A single tryptophan sits among the leucines, methionines and charged side chains of the site we are exploring, on a bacterial transposase IS200-like domain-containing protein. Facing it is a helical minibinder of 65 residues. Every structure and outcome here is computed, and none is an experimental measurement.

Target sequence: MKEESEIRRRRSMRLKDYDYSREGMYFVTVVTHQRTELFGQLDNGQVKLNDFGHLVLLEWEQTAKMRPNIELDQMVIMPNHIHGIIAIIEAKGVCQYAPTKRRSPSQTIGSIIRGFKSTTTSRINKLRNSPGQMVWQRNYYDHIIRNEDDLNEGRRYILNNPFKWHLDKENPANL

Starting binder: MEEFIEELKRLAEEHPGPLRRFLSRKARMLQSIKLQVPLDSPEMKEKIFRQAIESFAAQYERRVR

Here is the predicted structure of the unmutated complex.
């Protein structure tokens, strides 16, 4: 309510420091250690998130709060992994791919995922009284979304992922 | 949260370029969250909604400053 009014008052807002014509979008997958189903279980085509699942959901949503060059698109928490679509927006007037001057998009995604893993690991282990226990695989997976069709396919995959868990390559029953 | 998501979608249609993209993405992110929160958990819904509003406000502030 109040936030909607503030949005309207800022009619001529500009995203002054960023060049959206150079944005990149990435489909990201982060998997639990040993594919352990830590976040919940499937119930009638929906993942029923437990406390760990809710924690991970909240921390994912927070990822862009302090990162003005990052915008989050659709995401899903599955029992043993997450999928999310991340947009990286380039700052205006900066040479983007000079290695000594700034991070590449892949280095930026890595930094985001590393921070997310670190924070969620700390909080989950506190909740379960298990300091130092692993939560995530060491790696993560991403791929570039190259065009609108790829983007729509990624969004559709995420939306349908709970209904198609029996076909999911991360489901232990399919390994 | 439904009313907020729909307002973001409506505002996105009223704005060009970067703001439209930001609002549309935020609406999709919040829709993703809404679909994953149990319908019979009002306390969790309120907590998530409050966090989403605060997060949106912070992101919006930095984009209009």
């Amino acid at each position: 309510m109040k936030e909607e009014s503030e949005i309207r008052r800022r009619r001529s807002m500009r995203l002054k420091d960023y060049d959206y014509s150079r944005e990149g979008m990435y489909f990201v997958t982060v998997v639990t250690h040993q594919r352990t189903e830590l976040f919940g279980q499937l119930d009638n085509g929906q993942v029923k998130l437990n406390d760990f699942g809710h924690l991970v959901l909240l921390e994912w949503e927070q990822t862009a709060k302090m990162r003005p060059n990052i915008e989050l698109d659709q995401m899903v928490i599955m029992p043993n992994h997450i999928h999310g679509i991340i947009a990286i927006i380039e700052a205006k007037g900066v040479c983007q791919y000079a290695p000594t001057k700034r991070r590449s998009p892949s280095q930026t995604i890595g930094s985001i995922i590393r921070g997310f893993k670190s924070t969620t690991t700390s909080r989950i282990n506190k909740l379960r009284n298990s300091p130092g226990q692993m939560v995530w695989q060491r790696n993560y997976y991403d791929h570039i979304i190259r065009n609108e069709d790829d983007l729509n396919e990624g969004r559709r995959y995420i939306l349908n992922n709970p209904f198609k868990w029996h076909l999911d390559k991360e489901n232990p029953a399919n390994l | 949260m439904e009313e907020f998501i729909e307002e973001l979608k409506r505002l996105a249609e009223e704005h060009p370029g970067p703001l439209r993209r930001f609002l549309s993405r935020k609406a999709r992110m919040l829709q993703s969250i809404k679909l994953q929160v149990p319908l019979d958990s009002p306390e969790m819904k309120e907590k998530i909604f409050r966090q989403a509003i605060e997060s949106f406000a912070a992101q919006y502030e930095r984009r209009v400053r």

Each step makes one substitution in the template, meaning the best binder so far. At the outset, the binder meets the target mainly through its second and third helices.

Would arginine 25 to tyrosine count as an affinity-maturing change? This helix 2 arginine forms salt bridges with the target's Glu23 and Glu71 and rests against its Met25 and Ala87.

Result: No, it erodes predicted affinity. Tyrosine keeps much of the packing and reaches the target's Asp73, but both salt bridges disappear. A neutral ring seems a poor exchange for a positive charge in this acidic patch, and the template keeps arginine.

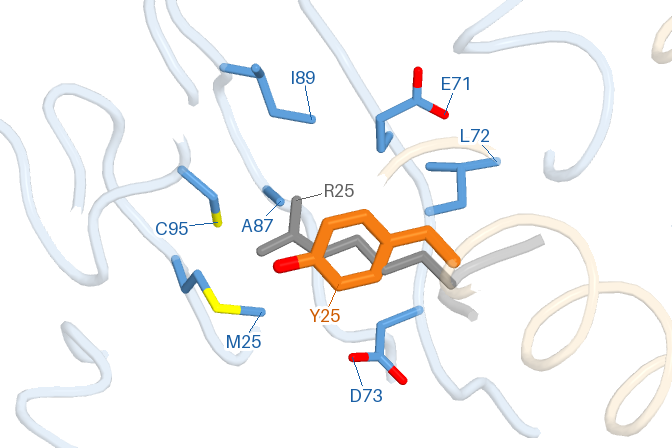
Arginine 25 to tyrosine, with the old side chain in gray, the new one in orange, and target residues including Met25, Glu71 and Asp73 in blue. In every panel, a dashed line is a polar contact in that particular model; the text follows the consensus of the predictions, so the two can differ.

Is phenylalanine 22 to leucine likely to strengthen binding? The ring, also on helix 2, lies against the target's Glu71.

Result: No, the prediction is weaker binding, so phenylalanine stays. Leucine still touches Glu71, while a few helix 3 contacts rearrange. The broad ring may cover the glutamate better, though the contacts offer no clear explanation.

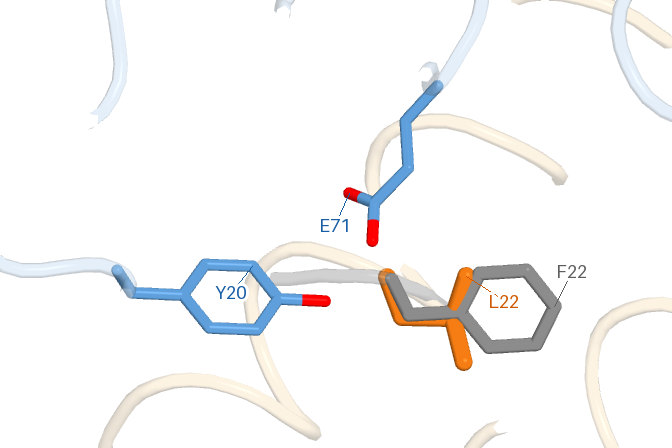
Phenylalanine 22 to leucine, beside the target's Tyr20 and Glu71.

Would serine 32 to aspartate help or hurt the interaction? This small helix 2 residue nestles against the target's Met75 and hydrogen bonds to its backbone.

Result: It is predicted to hurt badly, and is dropped. The variant cannot be placed reliably on the target, so its contacts are unknown. Plausibly, a charged group that cannot donate a hydrogen bond fits poorly so close to the target's strand.

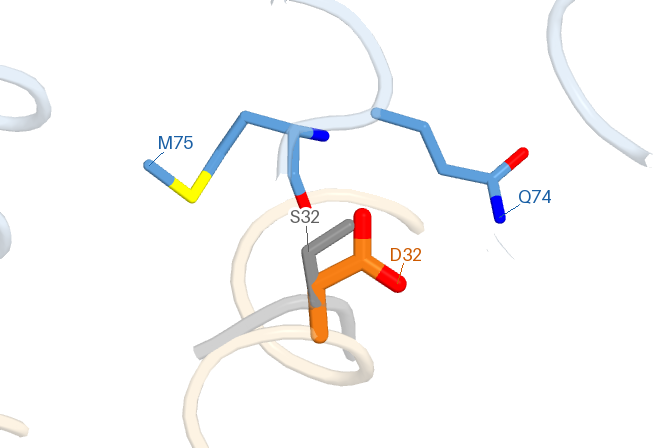
Serine 32 to aspartate, with the variant laid onto the earlier design's pose near the target's Gln74 and Met75.

Does arginine 21 to proline strengthen, weaken or preserve binding? From early in helix 2, the arginine touches the target's Tyr20, hydrogen bonds to that residue's backbone and pairs with its Glu23.

Result: It preserves binding, by this estimate, and the template stands. Proline retains only the packing against Tyr20, suggesting that the polar contacts add little. Being near the start of the helix may make proline easier to accommodate.

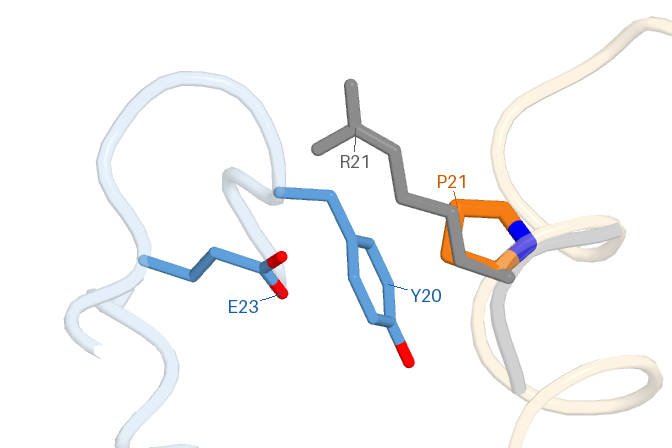
Arginine 21 to proline, with the target's Tyr20 and Glu23.

Would isoleucine 33 to valine mature affinity? The helix 2 isoleucine leans on the target's Leu57 and Glu61.

Result: No, modelled affinity stays flat, and isoleucine remains. Valine, one carbon smaller, keeps Leu57 and lets go of Glu61. That contact may be minor, or small gains elsewhere may offset its loss.

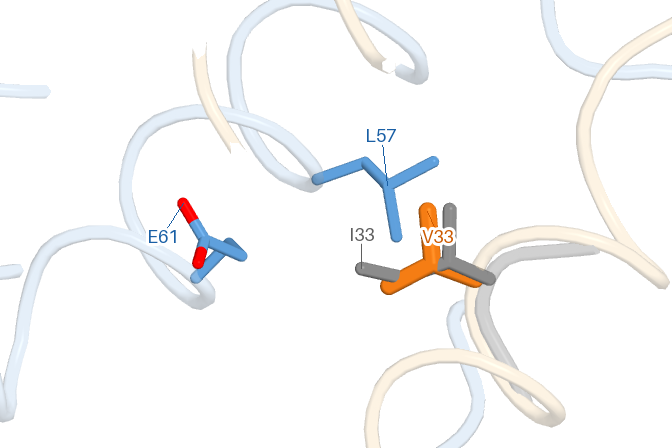
Isoleucine 33 to valine, next to the target's Leu57 and Glu61.

Is arginine 21 to lysine likely to tighten binding? At stake are the arginine's contacts with the target's Tyr20 and Glu23.

Result: No, it is predicted to be neutral, and is not adopted. Lysine keeps the packing and the salt bridge but loses the backbone hydrogen bond, which again looks dispensable.

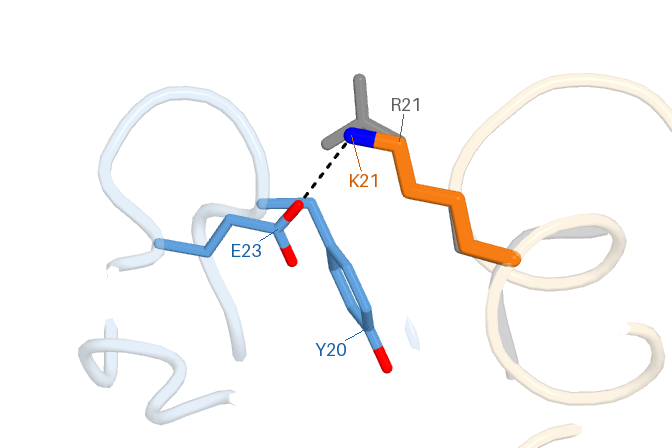
Arginine 21 to lysine, alongside the target's Tyr20 and Glu23.

Would arginine 21 to tyrosine help or hurt? It puts an aromatic ring where arginine reaches the target's Tyr20 and Glu23.

Result: Neither, really, in the model, so the template is unchanged. Tyrosine gives up both partners and only grazes the target's Glu71. With proline, lysine and tyrosine all tolerated, this side chain probably contributes little.

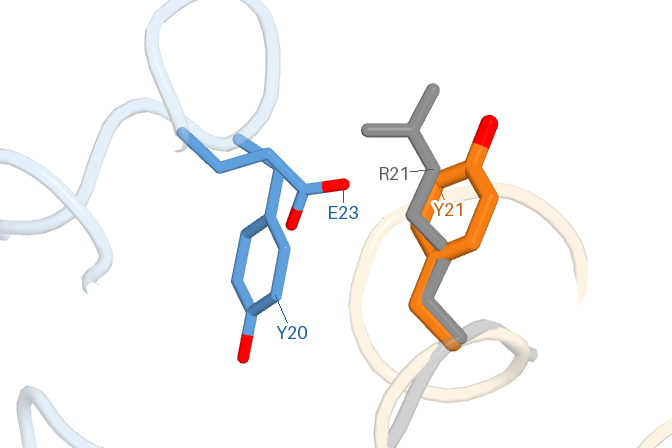
Arginine 21 to tyrosine, shown with the target's Tyr20 and Glu23.

What is the best estimate for glutamine 59 to methionine: stronger, weaker or preserved binding? This helix 3 glutamine sits against the target's Ala64.

Result: Weaker, by this estimate, and glutamine stays. Methionine touches the same alanine and no other contact changes, leaving the loss unexplained. The polar amide may simply suit these surroundings better.

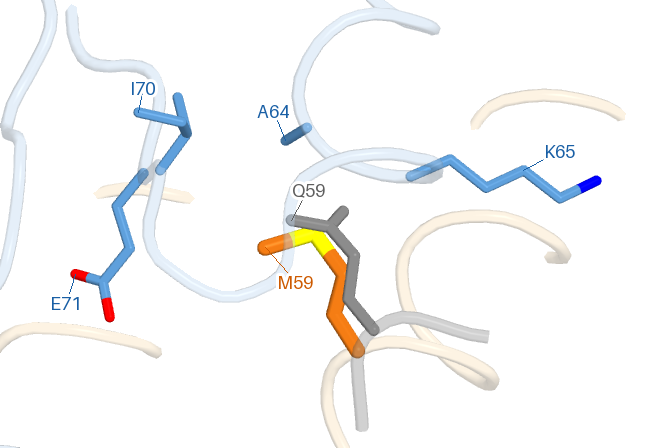
Glutamine 59 to methionine, among the target's Ala64, Lys65, Ile70 and Glu71.

Would arginine 28 to aspartate be an affinity-maturing change? On helix 2, this arginine lies against the target's Arg155, bringing two positive charges together.

Result: No, predicted affinity falls sharply, and the substitution is discarded. Aspartate merely brushes the target's Gln74 and Arg155. The binder shifts, and its Pro18 loses hold of the target's Leu15 and Tyr20. Reversing the charge sounds attractive, but aspartate may be too short to pack here, and the target's nearby Asp73 may repel it.

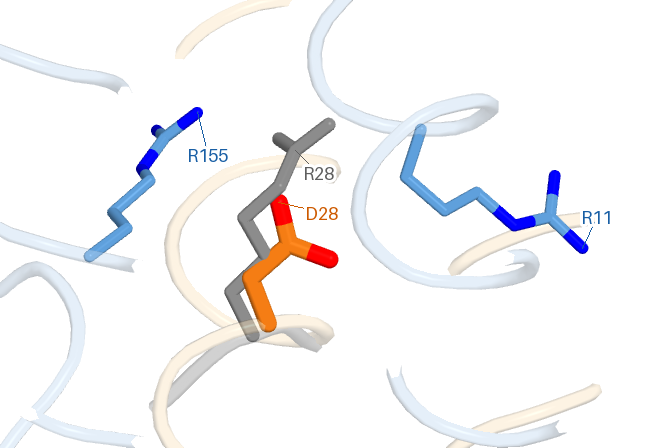
Arginine 28 to aspartate, with the old binder laid onto the new pose and the target's Arg11 and Arg155 drawn.

Is arginine 25 to isoleucine likely to strengthen binding? This is the arginine that bridges the target's Glu23 and Glu71 while touching its Met25 and Ala87.

Result: No, binding is predicted to be much weaker, so arginine is retained. Isoleucine touches the target's Glu71 and Asp73, and the pose moves. Like tyrosine, it forfeits the salt bridges. It also misses Met25 and Ala87, which may explain the larger loss.

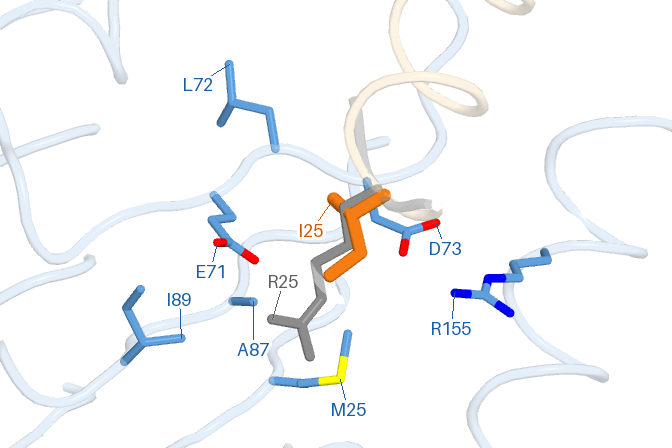
Arginine 25 to isoleucine, with target residues including Met25, Glu71, Asp73 and Ala87.

Would proline 18 to isoleucine help or hurt the interaction? At the start of helix 2, the proline tucks against the target's Leu15 and Tyr20.

Result: Hurt, according to the prediction, and proline stays. Isoleucine finds no lasting contact with the target. Proline's compact, rigid ring probably provides a fit that hydrophobicity alone cannot.

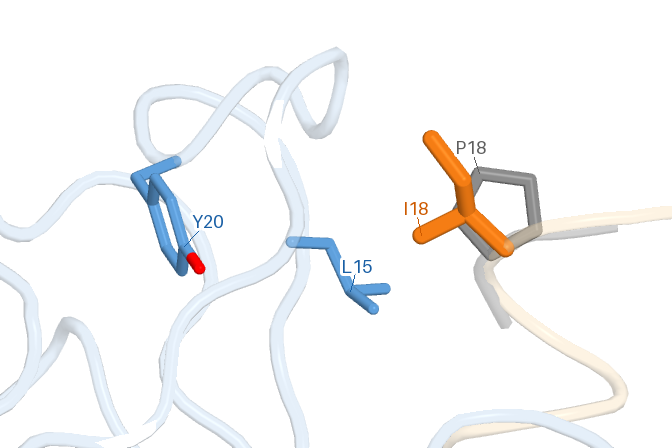
Proline 18 to isoleucine, near the target's Leu15 and Tyr20.

Does glutamine 59 to tyrosine strengthen, weaken or preserve binding? The glutamine's partner on the target is Ala64.

Result: It weakens binding, by this estimate, and is set aside. Tyrosine leaves Ala64 without settling against anything else. Since methionine also loses ground, the position may prefer a modest polar side chain to a more hydrophobic one.

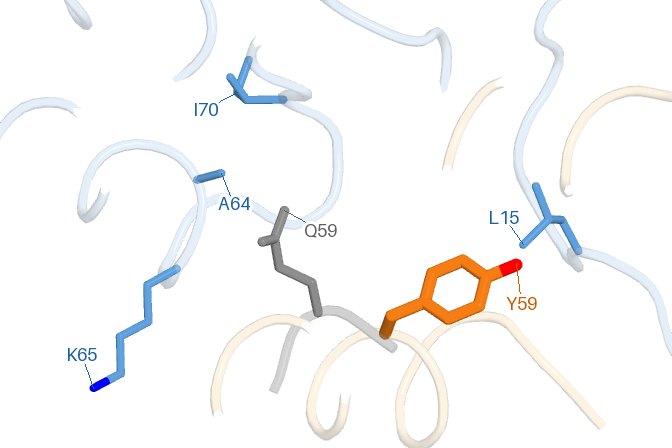
Glutamine 59 to tyrosine, with the target's Leu15, Ala64, Lys65 and Ile70.

Would arginine 65 to methionine mature affinity? This residue ends the binder's chain and has no consistent partner on the target.

Result: No, computed affinity is about level, and the template holds. Methionine makes only glancing contact with the target's Arg11, so the tail is probably too loosely engaged to matter much.

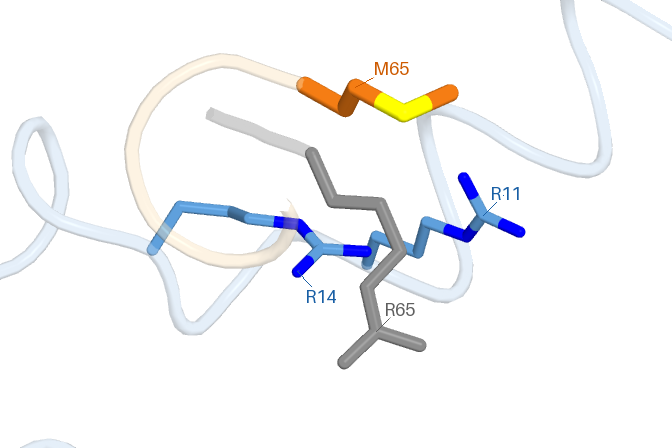
Arginine 65 to methionine, with the target's Arg11 and Arg14.

Is arginine 28 to tyrosine likely to strengthen binding? The template's arginine still lies against the like charge of the target's Arg155.

Result: Yes, stronger binding is predicted, and this becomes the template. Tyrosine spreads across the target's Asp73, Gln74 and Arg155. Elsewhere, the binder's Arg25 gains contact with Asp73, while its Ile33 loses its packing. Aspartate also removes the positive charge yet fares badly, so the likely benefit is relief from repulsion combined with a broad, neutral surface to pack.

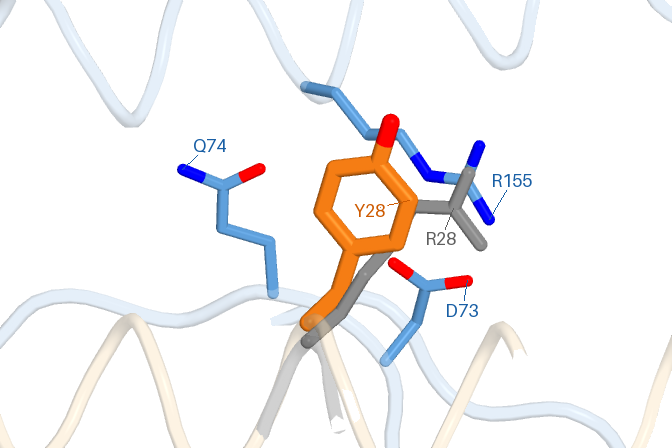
Arginine 28 to tyrosine, beside the target's Asp73, Gln74 and Arg155.

Would arginine 62 to glutamate help or hurt? In the template carrying Tyr28, this helix 3 arginine hydrogen bonds to the target's Tyr18 and touches its Pro68.

Result: Neither, as modelled, so arginine remains. Glutamate rests against Tyr18 without the hydrogen bond or the Pro68 contact. In this arrangement, those interactions appear to be worth little.

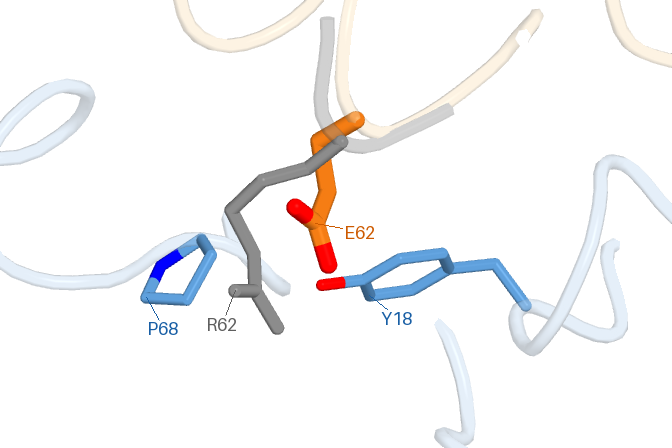
Arginine 62 to glutamate, with the target's Tyr18 and Pro68.

What should we expect from alanine 58 to isoleucine: stronger, weaker or preserved binding? In the current template, this helix 3 alanine has no stable contact with the target.

Result: Stronger, by this estimate, and Ile58 joins Tyr28 in the template. Isoleucine reaches the target's Lys65, probably lying along the hydrocarbon part of its side chain. Farther away, the binder's Pro38 meets the target's His54, and its Asp40 forms a salt bridge with the target's Lys48, so the gain may not be wholly local.

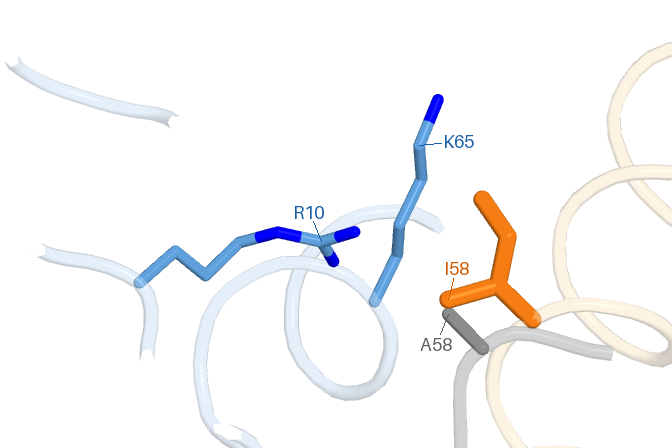
Alanine 58 to isoleucine, with the target's Arg10 and Lys65.

Would arginine 62 to glutamate mature affinity with Ile58 in place? The arginine now hydrogen bonds to the target's backbone at Ala64 and Lys65, and still touches its Pro68.

Result: No, it erodes predicted affinity, and arginine is kept. Glutamate trades those contacts for packing against the target's Arg11, and the binder's Pro38 and Asp40 lose their new partners. The previously neutral substitution probably costs more because arginine now donates backbone hydrogen bonds that glutamate cannot.

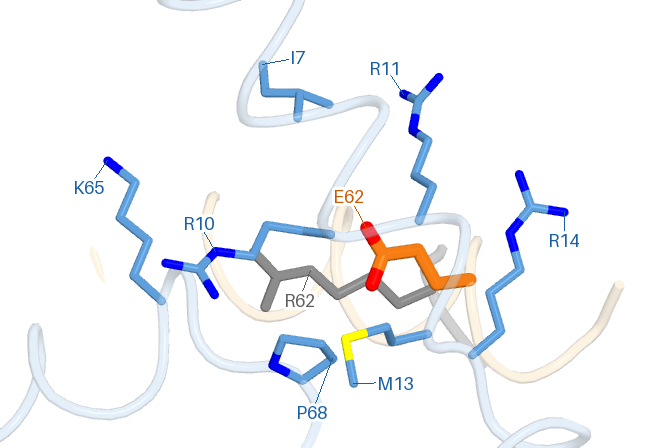
Arginine 62 to glutamate, with target residues including Arg11, Lys65 and Pro68.

Is methionine 29 to phenylalanine likely to strengthen binding? From the middle of helix 2, methionine settles among the target's Trp60, Glu61, Leu72 and Met75.

Result: No, the prediction is neutral, and methionine stays. Phenylalanine exchanges Trp60 for the target's Asp73 and keeps the other partners, while the binder's Tyr28 loses touch with Asp73. The ring seems to redistribute the packing without improving it.

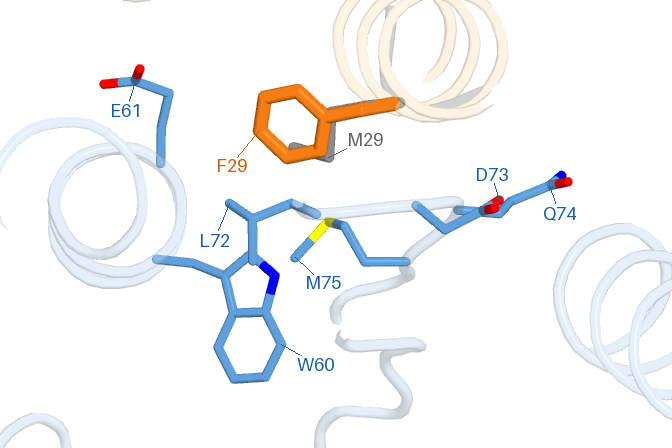
Methionine 29 to phenylalanine, among target residues including Trp60, Glu61, Leu72, Asp73 and Met75.

The best design overall carries two substitutions, arginine 28 to tyrosine and alanine 58 to isoleucine. It is predicted to bind better than the starting binder, and its interface is modelled with confidence.

Final binder: MEEFIEELKRLAEEHPGPLRRFLSRKAYMLQSIKLQVPLDSPEMKEKIFRQAIESFAIQYERRVR

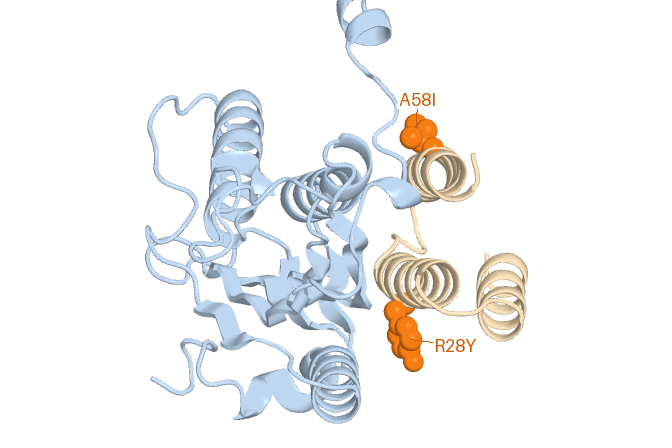
The whole final complex, with the target in pale blue, the binder in pale orange, and the binder's Tyr28 and Ile58 as orange spheres.

So what does this target want? Along binder helix 2, the predictions favor a long, positive side chain at 25 for the target's Glu23 and Glu71, and a broad, neutral tyrosine at 28 across its Asp73, Gln74 and Arg155. They also favor proline at 18, phenylalanine over leucine at 22, and a small hydrogen bonding serine at 32. Either methionine or phenylalanine serves at 29, against the target's Leu72 and Met75.

Along helix 3, they favor isoleucine at 58 to reach the target's Lys65, polar glutamine at 59 and, once Ile58 is present, arginine at 62 to engage the target's backbone. The binder's Gln51 and Ser55 hydrogen bond to the target's Glu61, though no step tests their importance. Binder positions 21, 33 and 65 tolerate the substitutions tried without gaining from them.

Above all, the predictions argue against aspartate at 28 or 32 and a short hydrophobic residue at 25. Extra hydrophobic bulk is no general remedy either: it is favored here where it adds packing without giving up a useful polar contact.